# Mutating an antibody Fv against muconolactone Delta-isomerase

The starting design is an antibody Fv that sits against a mostly helical surface of muconolactone Delta-isomerase from Acinetobacter baylyi. Every structure and binding effect described here is computed, not measured.

Target sequence: MLFQVRMDVHLPVSMPTDQANQIKSVEKAYSQELQRQGKWRHIWRITGQYSNISIFDVESNEELHTILQGLPLYPYMKIEVMALNRHPSSVRDDDS

Starting Fv: VH: EVQLVESGGGLVQPGRSLRLSCTASGFTVSKYAVSWVRQAPGKGLEWVAEIDRYRKKIHTEYAESVKGRFTISRDDSKSIVYLQMNSLRTEDTALYYCTRESRKEVPELPILVRGMDVWGKGTTVTVSS VL: DIQMTQSPSSVSASVGDRVTITCRASQSPIYFLNWYQQKPGKAPKLLIYAVDYLHSGVPSRFSGSGSGTDFTLTISSLQPEDFASYFCQQYLFLPATFGGGTKVEME

The two are predicted to dock like this:
Amino acid sequence: MLFQVRMDVHLPVSMPTDQANQIKSVEKAYSQELQRQGKWRHIWRITGQYSNISIFDVESNEELHTILQGLPLYPYMKIEVMALNRHPSSVRDDDS
Amino acid sequence: EVQLVESGGGLVQPGRSLRLSCTASGFTVSKYAVSWVRQAPGKGLEWVAEIDRYRKKIHTEYAESVKGRFTISRDDSKSIVYLQMNSLRTEDTALYYCTRESRKEVPELPILVRGMDVWGKGTTVTVSS
Amino acid sequence: DIQMTQSPSSVSASVGDRVTITCRASQSPIYFLNWYQQKPGKAPKLLIYAVDYLHSGVPSRFSGSGSGTDFTLTISSLQPEDFASYFCQQYLFLPATFGGGTKVEME
């Protein structure tokens, strides 16, 4: 099942820079492992914001929720989810 | 029986090339990531390269020490994984293991975990003048 | 690259002893932490995955623990077949990295 996910990240201004950088480093590696497993299909920077638009390919909405809750940055995120289907006009294999 | 068998090791001069083969039997190799791990004499283990398949695409990763010199590839129809080693250096001298990475489901974890659950016996590469 | 610092580098122990091996990561690998056993002249064997899950066929005298950057392998009562080298591995960050190893040898 395909989902579009928007993640907006808002770290507290009081968070020490070293702590913030550590969380970001672990988040990046965790995201990259999910991408290698084929669950996190795309990730794009929203230009000008500490935010992304991503495409997930998972078995259910429960799996997606569990993945998002496992993100190191989850406590600092505003998340918007949109379920997707393959469009009948699509010619690309990877739109499914 | 699940098995990995390495071959193609030998003695070569610095700057030369060598190709290692890893033959898999007893499992469907295309369903697993396969890695090369090396161990220099009297030293610890060093991850070298990995080949995997996500959504019908081949993905490869390399240790920084070998990037640009080594190429991992696979022929799933023959159940063989290759490591092409170019521009060999004396520090590449090691016993080279082929390993299978199994993805394991853990109920309380949101992501599959990985472990190298099958290892070959290794093939020795010696790079010396 | 993530540094995996393993201690001690060697330990002398007797059959029946409790042996503890530690592994420290330069950044937290979360739960992406494995342990391997290697006997002389043999390939490594997977012992523990995801910090504390025993691989199939591994005796219950082996256990793993830890969180954050600090992890421990414990052998509760050392057996003759347990004299070997032990390696931790993180695999969250690429390249996946191993600890330097701990040799457990007979006193």
């Amino acid at each position: 099942m395909l989902f579009q996910v928007r993640m907006d990240v808002h770290l507290p201004v009081s968070m020490p820079t070293d702590q913030a950088n550590q969380i970001k480093s672990v988040e990046k590696a965790y995201s990259q492992e999910l991408q290698r497993q084929g669950k996190w299909r795309h990730i794009w920077r929203i230009t000008g914001q500490y935010s992304n638009i991503s495409i997930f390919d998972v078995e259910s909405n429960e799996e997606l929720h569990t993945i998002l809750q496992g993100l190191p940055l989850y406590p600092y995120m505003k998340i918007e989810v949109m379920a997707l289907n393959r469009h009948p006009s699509s010619v690309r294999d990877d739109d499914s | 029986e699940v098995q990995l068998v390495e071959s193609g090791g030998g003695l070569v001069q610095p700057g030369r090339s060598l190709r290692l083969s890893c033959t898999a039997s007893g499992f469907t190799v295309s369903k697993y990531a396969v890695s090369w791990v090396r161990q220099a004499p009297g030293k610890g283990l060093e991850w070298v390269a990995e080949i995997d398949r996500y959504r019908k695409k081949i993905h490869t990763e390399y240790a920084e020490s070998v990037k640009g010199r080594f190429t991992i590839s696979r022929d799933d129809s023959k159940s063989i994984v290759y490591l092409q080693m170019n521009s060999l250096r004396t520090e590449d001298t090691a016993l080279y293991y082929c390993t299978r990475e199994s993805r394991k489901e853990v109920p309380e974890l949101p992501i599959l975990v990985r472990g190298m659950d099958v290892w070959g016996k290794g093939t020795t590469v010696t790079v010396s003048s | 690259d993530i540094q995996m610092t393993q201690s001690p580098s060697s330990v002398s122990a007797s059959v029946g002893d409790r042996v503890t091996i530690t592994c420290r990561a330069s950044q937290s690998p979360i739960y992406f932490l494995n342990w391997y056993q290697q006997k002389p002249g043999k390939a490594p064997k997977l012992l523990i995955y995801a910090v504390d899950y025993l691989h199939s066929g591994v005796p219950s005298r082996f256990s793993g623990s830890g969180s954050g950057t600090d992890f421990t392998l414990t052998i509760s009562s050392l057996q003759p077949e347990d004299f070997a080298s032990y390696f931790c591995q993180q695999y969250l960050f690429l390249p996946a990295t191993f600890g330097g190893g701990t040799k457990v040898e007979m006193e």

Numbering is sequential along each chain, and antibody residues are marked VH or VL. The light chain covers one stretch of target helix: VL Gln27 hydrogen-bonds to target Ser25, while VL Ile30, Phe32, Leu92 and Phe93 gather around target Val26, Ala29 and Tyr30.

CDR-H3 takes over farther along. VH Ile111 lies against target Tyr30, Glu33, Leu34 and Gln37, VH Arg114 forms a salt bridge with target Glu33, and VH Pro110 reaches target Thr66 and Ile67 on another helix. VH Tyr54 and VL Leu94 both rest on target Arg36.

## Candidate 1: VH R103Y + P110A + R114K

This combination scores about level with the start and is not kept. VH Tyr103 meets target Gln37 as the arginine does, and VH Ala110 keeps the proline's contacts. The shorter VH Lys114 only grazes target Glu33, so the salt bridge goes, apparently at little net cost.

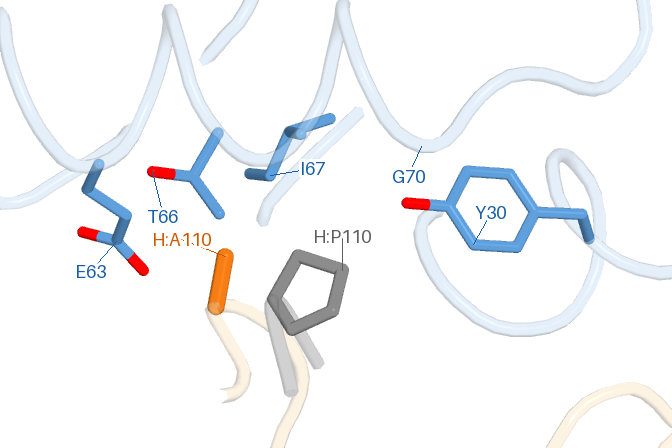
VH P110A is shown near target Tyr30, Thr66 and Ile67, with the old side chain gray, the new one orange and target residues blue. Each close-up shows one of several predicted models, with close polar atoms joined by dashes; the text counts only contacts that most of the models share.

## Candidate 2: VH P110A + L112K + VL I30L

These mutations are expected to enhance affinity, and the design becomes the current lead. VH Ala110 still sits on target Thr66 and Ile67, and VL Leu30 on target Val26 and Tyr30. VH Lys112 gives up the leucine's packing on target Gln37 but retains the backbone hydrogen bond, which needs no particular side chain. VH Arg114 gains packing on target Glu33 while some packing elsewhere is lost, so the contacts do not clearly explain the gain.

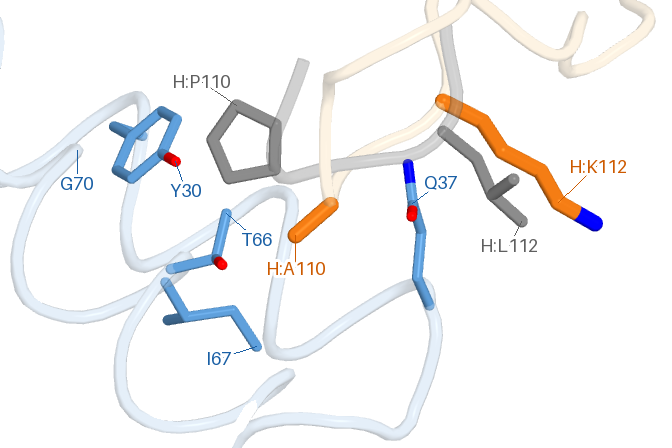
VH P110A and L112K are shown with target Tyr30, Gln37, Thr66 and Ile67.

## Candidate 3: VH I111H + R114Y + VL Q27L + F93Y

The candidate underperforms the current lead in silico. VH His111 keeps target Leu34 but loses Tyr30 and Glu33. VH Tyr114 moves to target Gln37, and the lead's salt bridges from VH Arg114 and Arg103 to target Glu33 both disappear. VL Leu27, unable to hydrogen-bond through its side chain, leaves target Ser25 for Gln22 and Val26, and VL Tyr93 also loses that serine. Thinner coverage along the helix plausibly explains the decline.

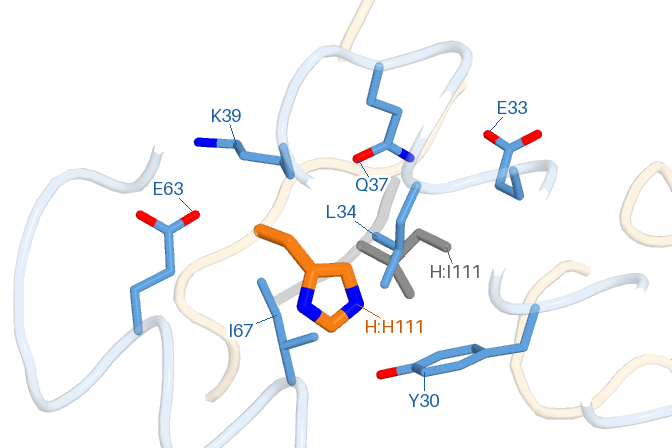
VH I111H is shown among target Tyr30, Glu33, Leu34 and Gln37.

## Candidate 4: VH R55T + A110D + VL L92R

By the model, this design is far less likely to bind. It cannot be placed reliably, so only the old contacts offer clues. VH Ala110 rests on target Thr66 and Ile67, and VL Leu92 on target Ala29, and burying a charge in either spot could be costly. The contact of VH Arg55 with target Arg41 is disturbed too.

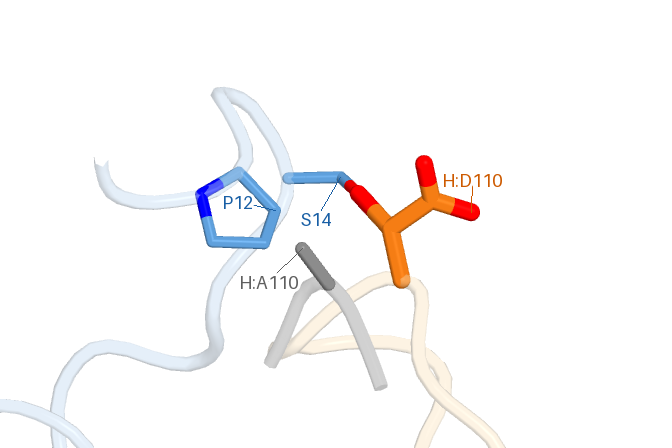
VH A110D is shown with target Pro12 and Ser14, the old binder laid onto the new pose.

## Candidate 5: VH Y54W + R103K + I111N

This set is greatly inferior by the score, with no dependable pose. It enlarges the ring beside target Arg36, shortens a partner of target Glu33, and puts a polar amide where VH Ile111 meets target Tyr30 and Leu34. Any of these could contribute.

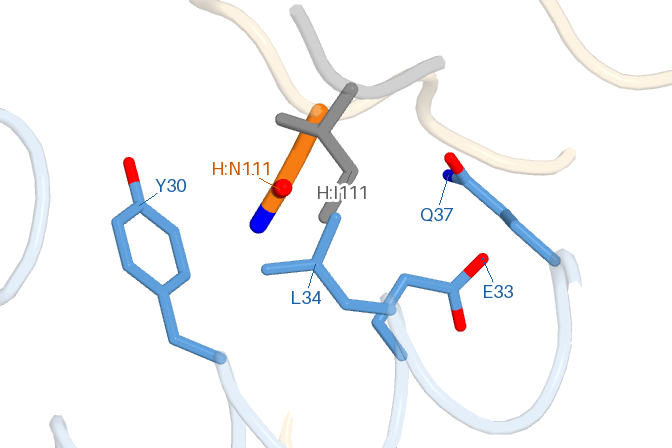
VH I111N is shown beside target Tyr30, Glu33, Leu34 and Gln37.

## Candidate 6: VH I111Y + VL Q27N + F93V + L94D

Together these are expected to reduce affinity sharply. The placement is uncertain, but VH Tyr111 may crowd the isoleucine's site, while the shorter VL Asn27 and Val93 may fall short of target Ser25. VL Asp94 adds a negative charge near target Arg36 in the lead's geometry, yet that does not rescue the combination.

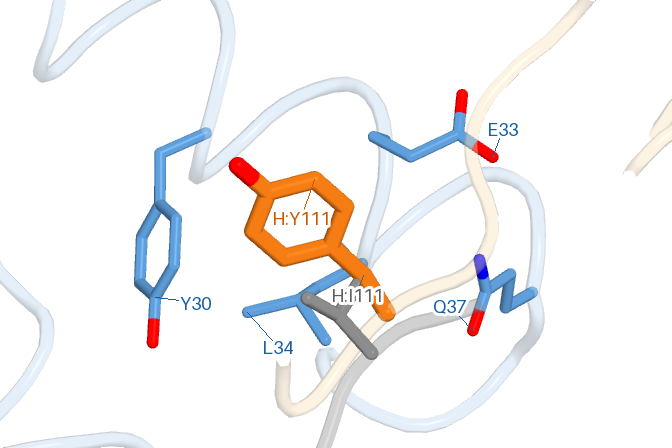
VH I111Y is shown with target Tyr30, Glu33, Leu34 and Gln37.

## Candidate 7: VH R55S + I58E + E108T + A110G

Predicted affinity is essentially unchanged, and the current lead stays. VH Ser55 drops the contact with target Arg41, removing both packing and a like-charge pairing. VH Gly110 only brushes the target helix that alanine rests on, VH Thr108 grazes target Thr66, and VH Glu58 stays clear of the target. Small gains and losses may cancel.

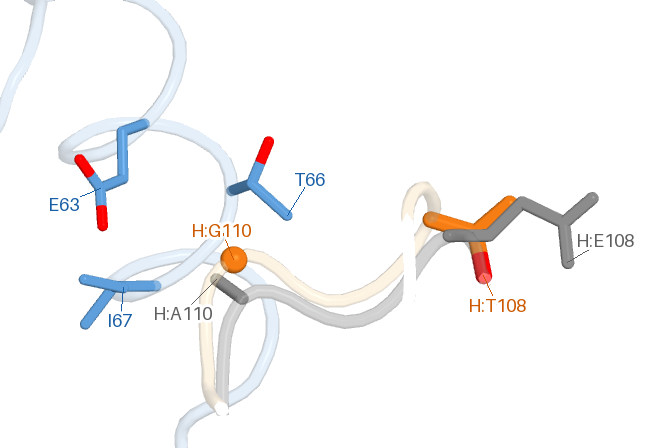
VH A110G and E108T are shown near target Glu63, Thr66 and Ile67.

## Candidate 8: VH Y54A + R114N + VL S28M

This design roughly ties the current lead in silico and is set aside. VH Ala54 loses target Arg36, although VH Lys56 and Arg103 gain hydrogen bonds to that residue's backbone. VH Asn114 replaces the salt bridge to target Glu33 with a hydrogen bond, suggesting that a neutral donor can serve there. VL Met28, like the serine, only skims target Val26.

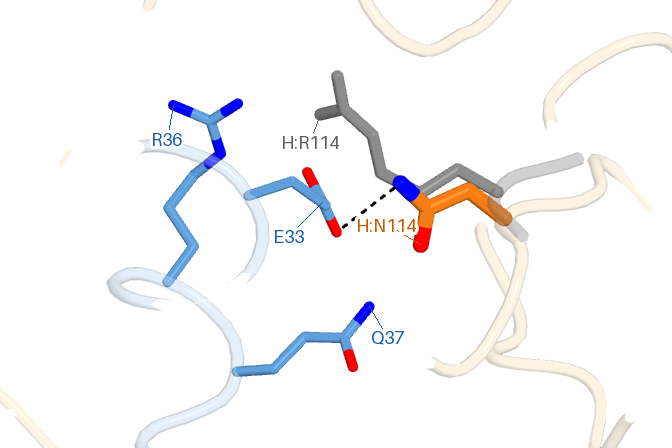
VH R114N is shown with target Glu33, Arg36 and Gln37.

## Candidate 9: VH Y54D + R55K + VL Q27S

The model rates this combination much less likely to bind and finds no convincing pose. VH Asp54 removes the ring from target Arg36, VH Lys55 keeps a positive charge at the position beside target Arg41, and VL Ser27 may be too short for target Ser25. Since candidate 8 tolerates alanine at VH 54, loss of the ring alone seems an insufficient explanation.

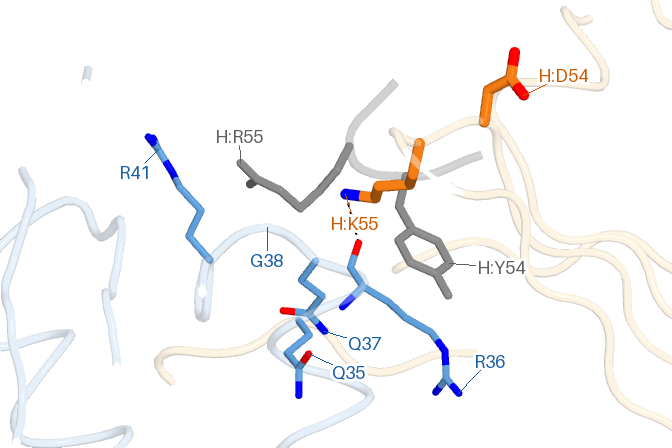
VH R55K and Y54D are shown near target Gln35, Arg36 and Arg41.

## Candidate 10: VH Y54Q + A110L + K112Y + VL F93W

The result underperforms by a wide margin in silico, and its new contacts cannot be trusted. VH Leu110 and VL Trp93 add bulk where the lead already fits against the target helices, so crowding is one possibility. The mutations beside target Arg36 and Gln37, at VH 54 and 112, could also matter.

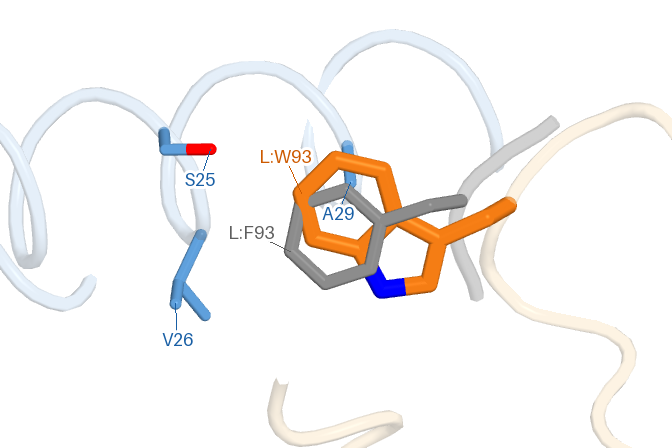
VL F93W is shown with target Ser25, Val26 and Ala29.

## Candidate 11: VH R53Y + R55G + R114K + VL Y53N

By the score, this candidate is inferior to the current lead. VH Gly55 loses target Arg41, and both VH Lys114 and the unchanged VH Ile111 lose target Glu33, which gains no new partner. That may be part of the cost. Neither VH 53 nor VL 53 holds the target before or after, though indirect effects on loop shape are possible.

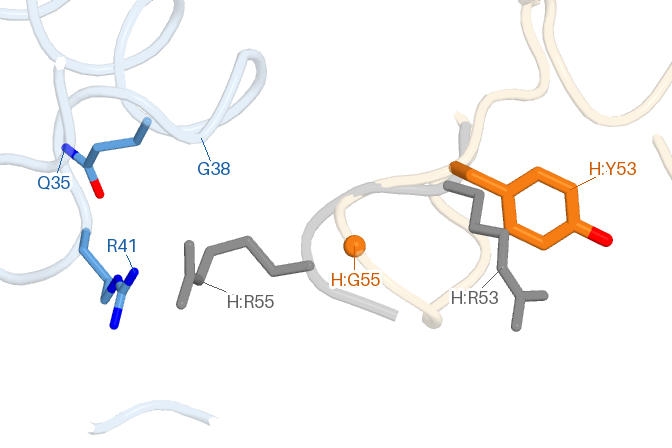
VH R55G and R53Y are shown near target Gln35, Gly38 and Arg41.

## Candidate 12: VH R55S + I111T + VL Y31F

This trio outperforms the current lead in silico and replaces it. VH Thr111 trades the isoleucine's packing for a hydrogen bond to target Gln37. Threonine is small and branched like isoleucine, which may be why it fits where histidine, asparagine and tyrosine appear not to. VH Ser55 removes the positive charge beside target Arg41, and VL Phe31 still only grazes target Tyr30.

Elsewhere, VH Glu105 gains a salt bridge to target Lys39 and VH Lys112 settles against target Gln37, while VH Arg103 releases target Glu33 and Gln37. No single mutation can take the credit.

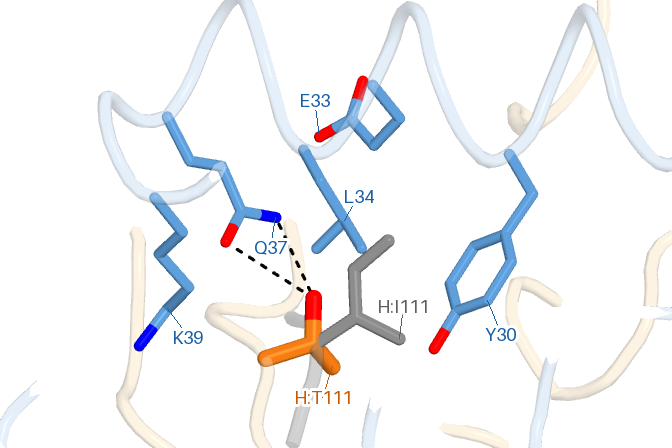
VH I111T is shown among target Tyr30, Glu33, Leu34, Gln37 and Lys39.

## Candidate 13: VL Q27Y + S28V + F93Y

These light-chain mutations are expected to reduce affinity greatly. VL Tyr27 lies against target Gln22 and Ser25 but hydrogen-bonds to the Gln22 backbone instead of the serine. VL Tyr93 keeps target Ala29 and loses Ser25 and Val26, while VL Val28 makes only glancing contact. As in candidate 3, the added hydroxyl at VL 93 may suit this largely nonpolar patch poorly, although VL 27 changes in both.

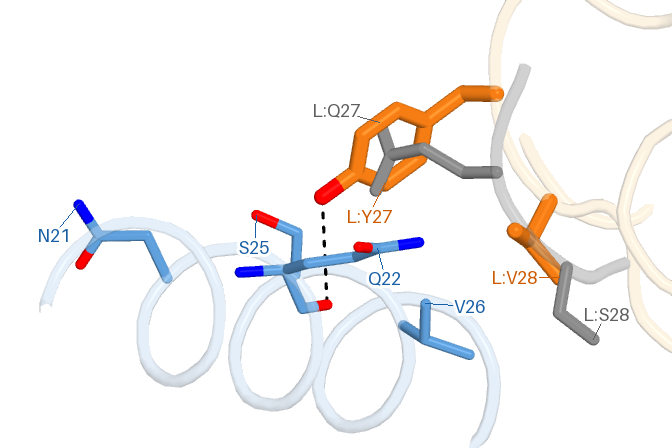
VL Q27Y and S28V are shown with target Gln22, Ser25 and Val26.

## Candidate 14: VH S55R + K56G + I58V + E105D

The model finds this design about as likely to bind as the current lead, which stays. VH Arg55 returns to light contact around target Arg41, and VH 56 and 58 remain without steady contact. The shorter VH Asp105 loses both the attraction to target Lys39 and the repulsion from target Glu63, which may offset each other. The salt bridge from VH Arg114 to target Glu33 also goes.

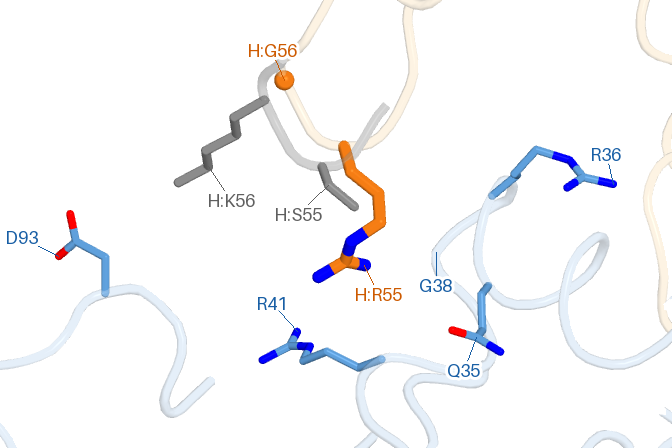
VH S55R and K56G are shown near target Gln35, Arg36, Arg41 and Asp93.

## Candidate 15: VH R103Y + L109R + R114K + VL L94Y

This set is superior by the score and is carried forward. Where VH Arg103 only grazes target Arg36, VH Tyr103 hydrogen-bonds to target Glu33 and lies against Gln37. That may compensate for VH Lys114 losing the salt bridge, a change that also relieves a like-charge pairing with target Arg36. However, the same two mutations bring no gain in candidate 1, so context seems to matter.

VL Tyr94 keeps the leucine's contact with target Arg36, and VH Arg109 remains peripheral. VL Phe31 closes onto target Tyr30, while VH Glu105 loses target Lys39 and VH Ala110 loses target Ile67.

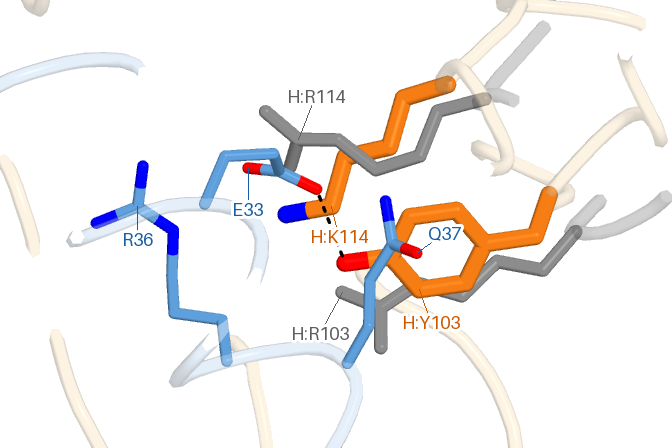
VH R103Y and R114K are shown with target Glu33, Arg36 and Gln37.

## The resulting design and what the target wants

Candidate 15 is the best design overall, far superior to the start by the score, with a confidently predicted interface. It carries VH R55S + R103Y + L109R + P110A + I111T + L112K + R114K and VL I30L + Y31F + L94Y.

Final Fv: VH: EVQLVESGGGLVQPGRSLRLSCTASGFTVSKYAVSWVRQAPGKGLEWVAEIDRYSKKIHTEYAESVKGRFTISRDDSKSIVYLQMNSLRTEDTALYYCTRESYKEVPERATKVKGMDVWGKGTTVTVSS VL: DIQMTQSPSSVSASVGDRVTITCRASQSPLFFLNWYQQKPGKAPKLLIYAVDYLHSGVPSRFSGSGSGTDFTLTISSLQPEDFASYFCQQYLFYPATFGGGTKVEME

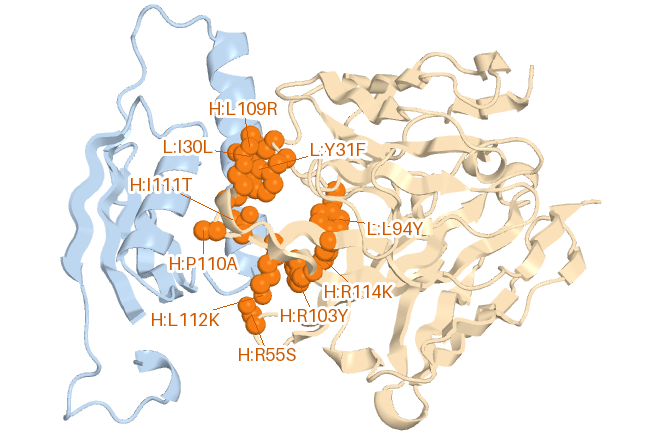
The whole final complex is shown with the target pale blue, the binder pale orange and side chains that differ from the start as orange spheres.

Because the mutations always come in groups, preferences at single positions are inferences. The predictions favor nonpolar cover over target Val26, Ala29 and Tyr30 from VL Leu30, Phe31, Phe32, Leu92 and Phe93, with VL Gln27 hydrogen-bonding to target Ser25. Every candidate that changes VL Gln27 or Phe93 fares worse.

Farther along, they favor a hydrogen-bonding ring at VH 103 for target Glu33 and Gln37, the backbone bond from VH 112 to target Gln37, and tyrosines at VH 54 and VL 94 against target Arg36. Individual salt bridges appear replaceable. Compact side chains suit VH 110 and 111, with alanine and threonine in the best design. By the model, the things to avoid are charge or bulk at VH 110, rings or an amide at VH 111, and charge in the light chain's nonpolar patch.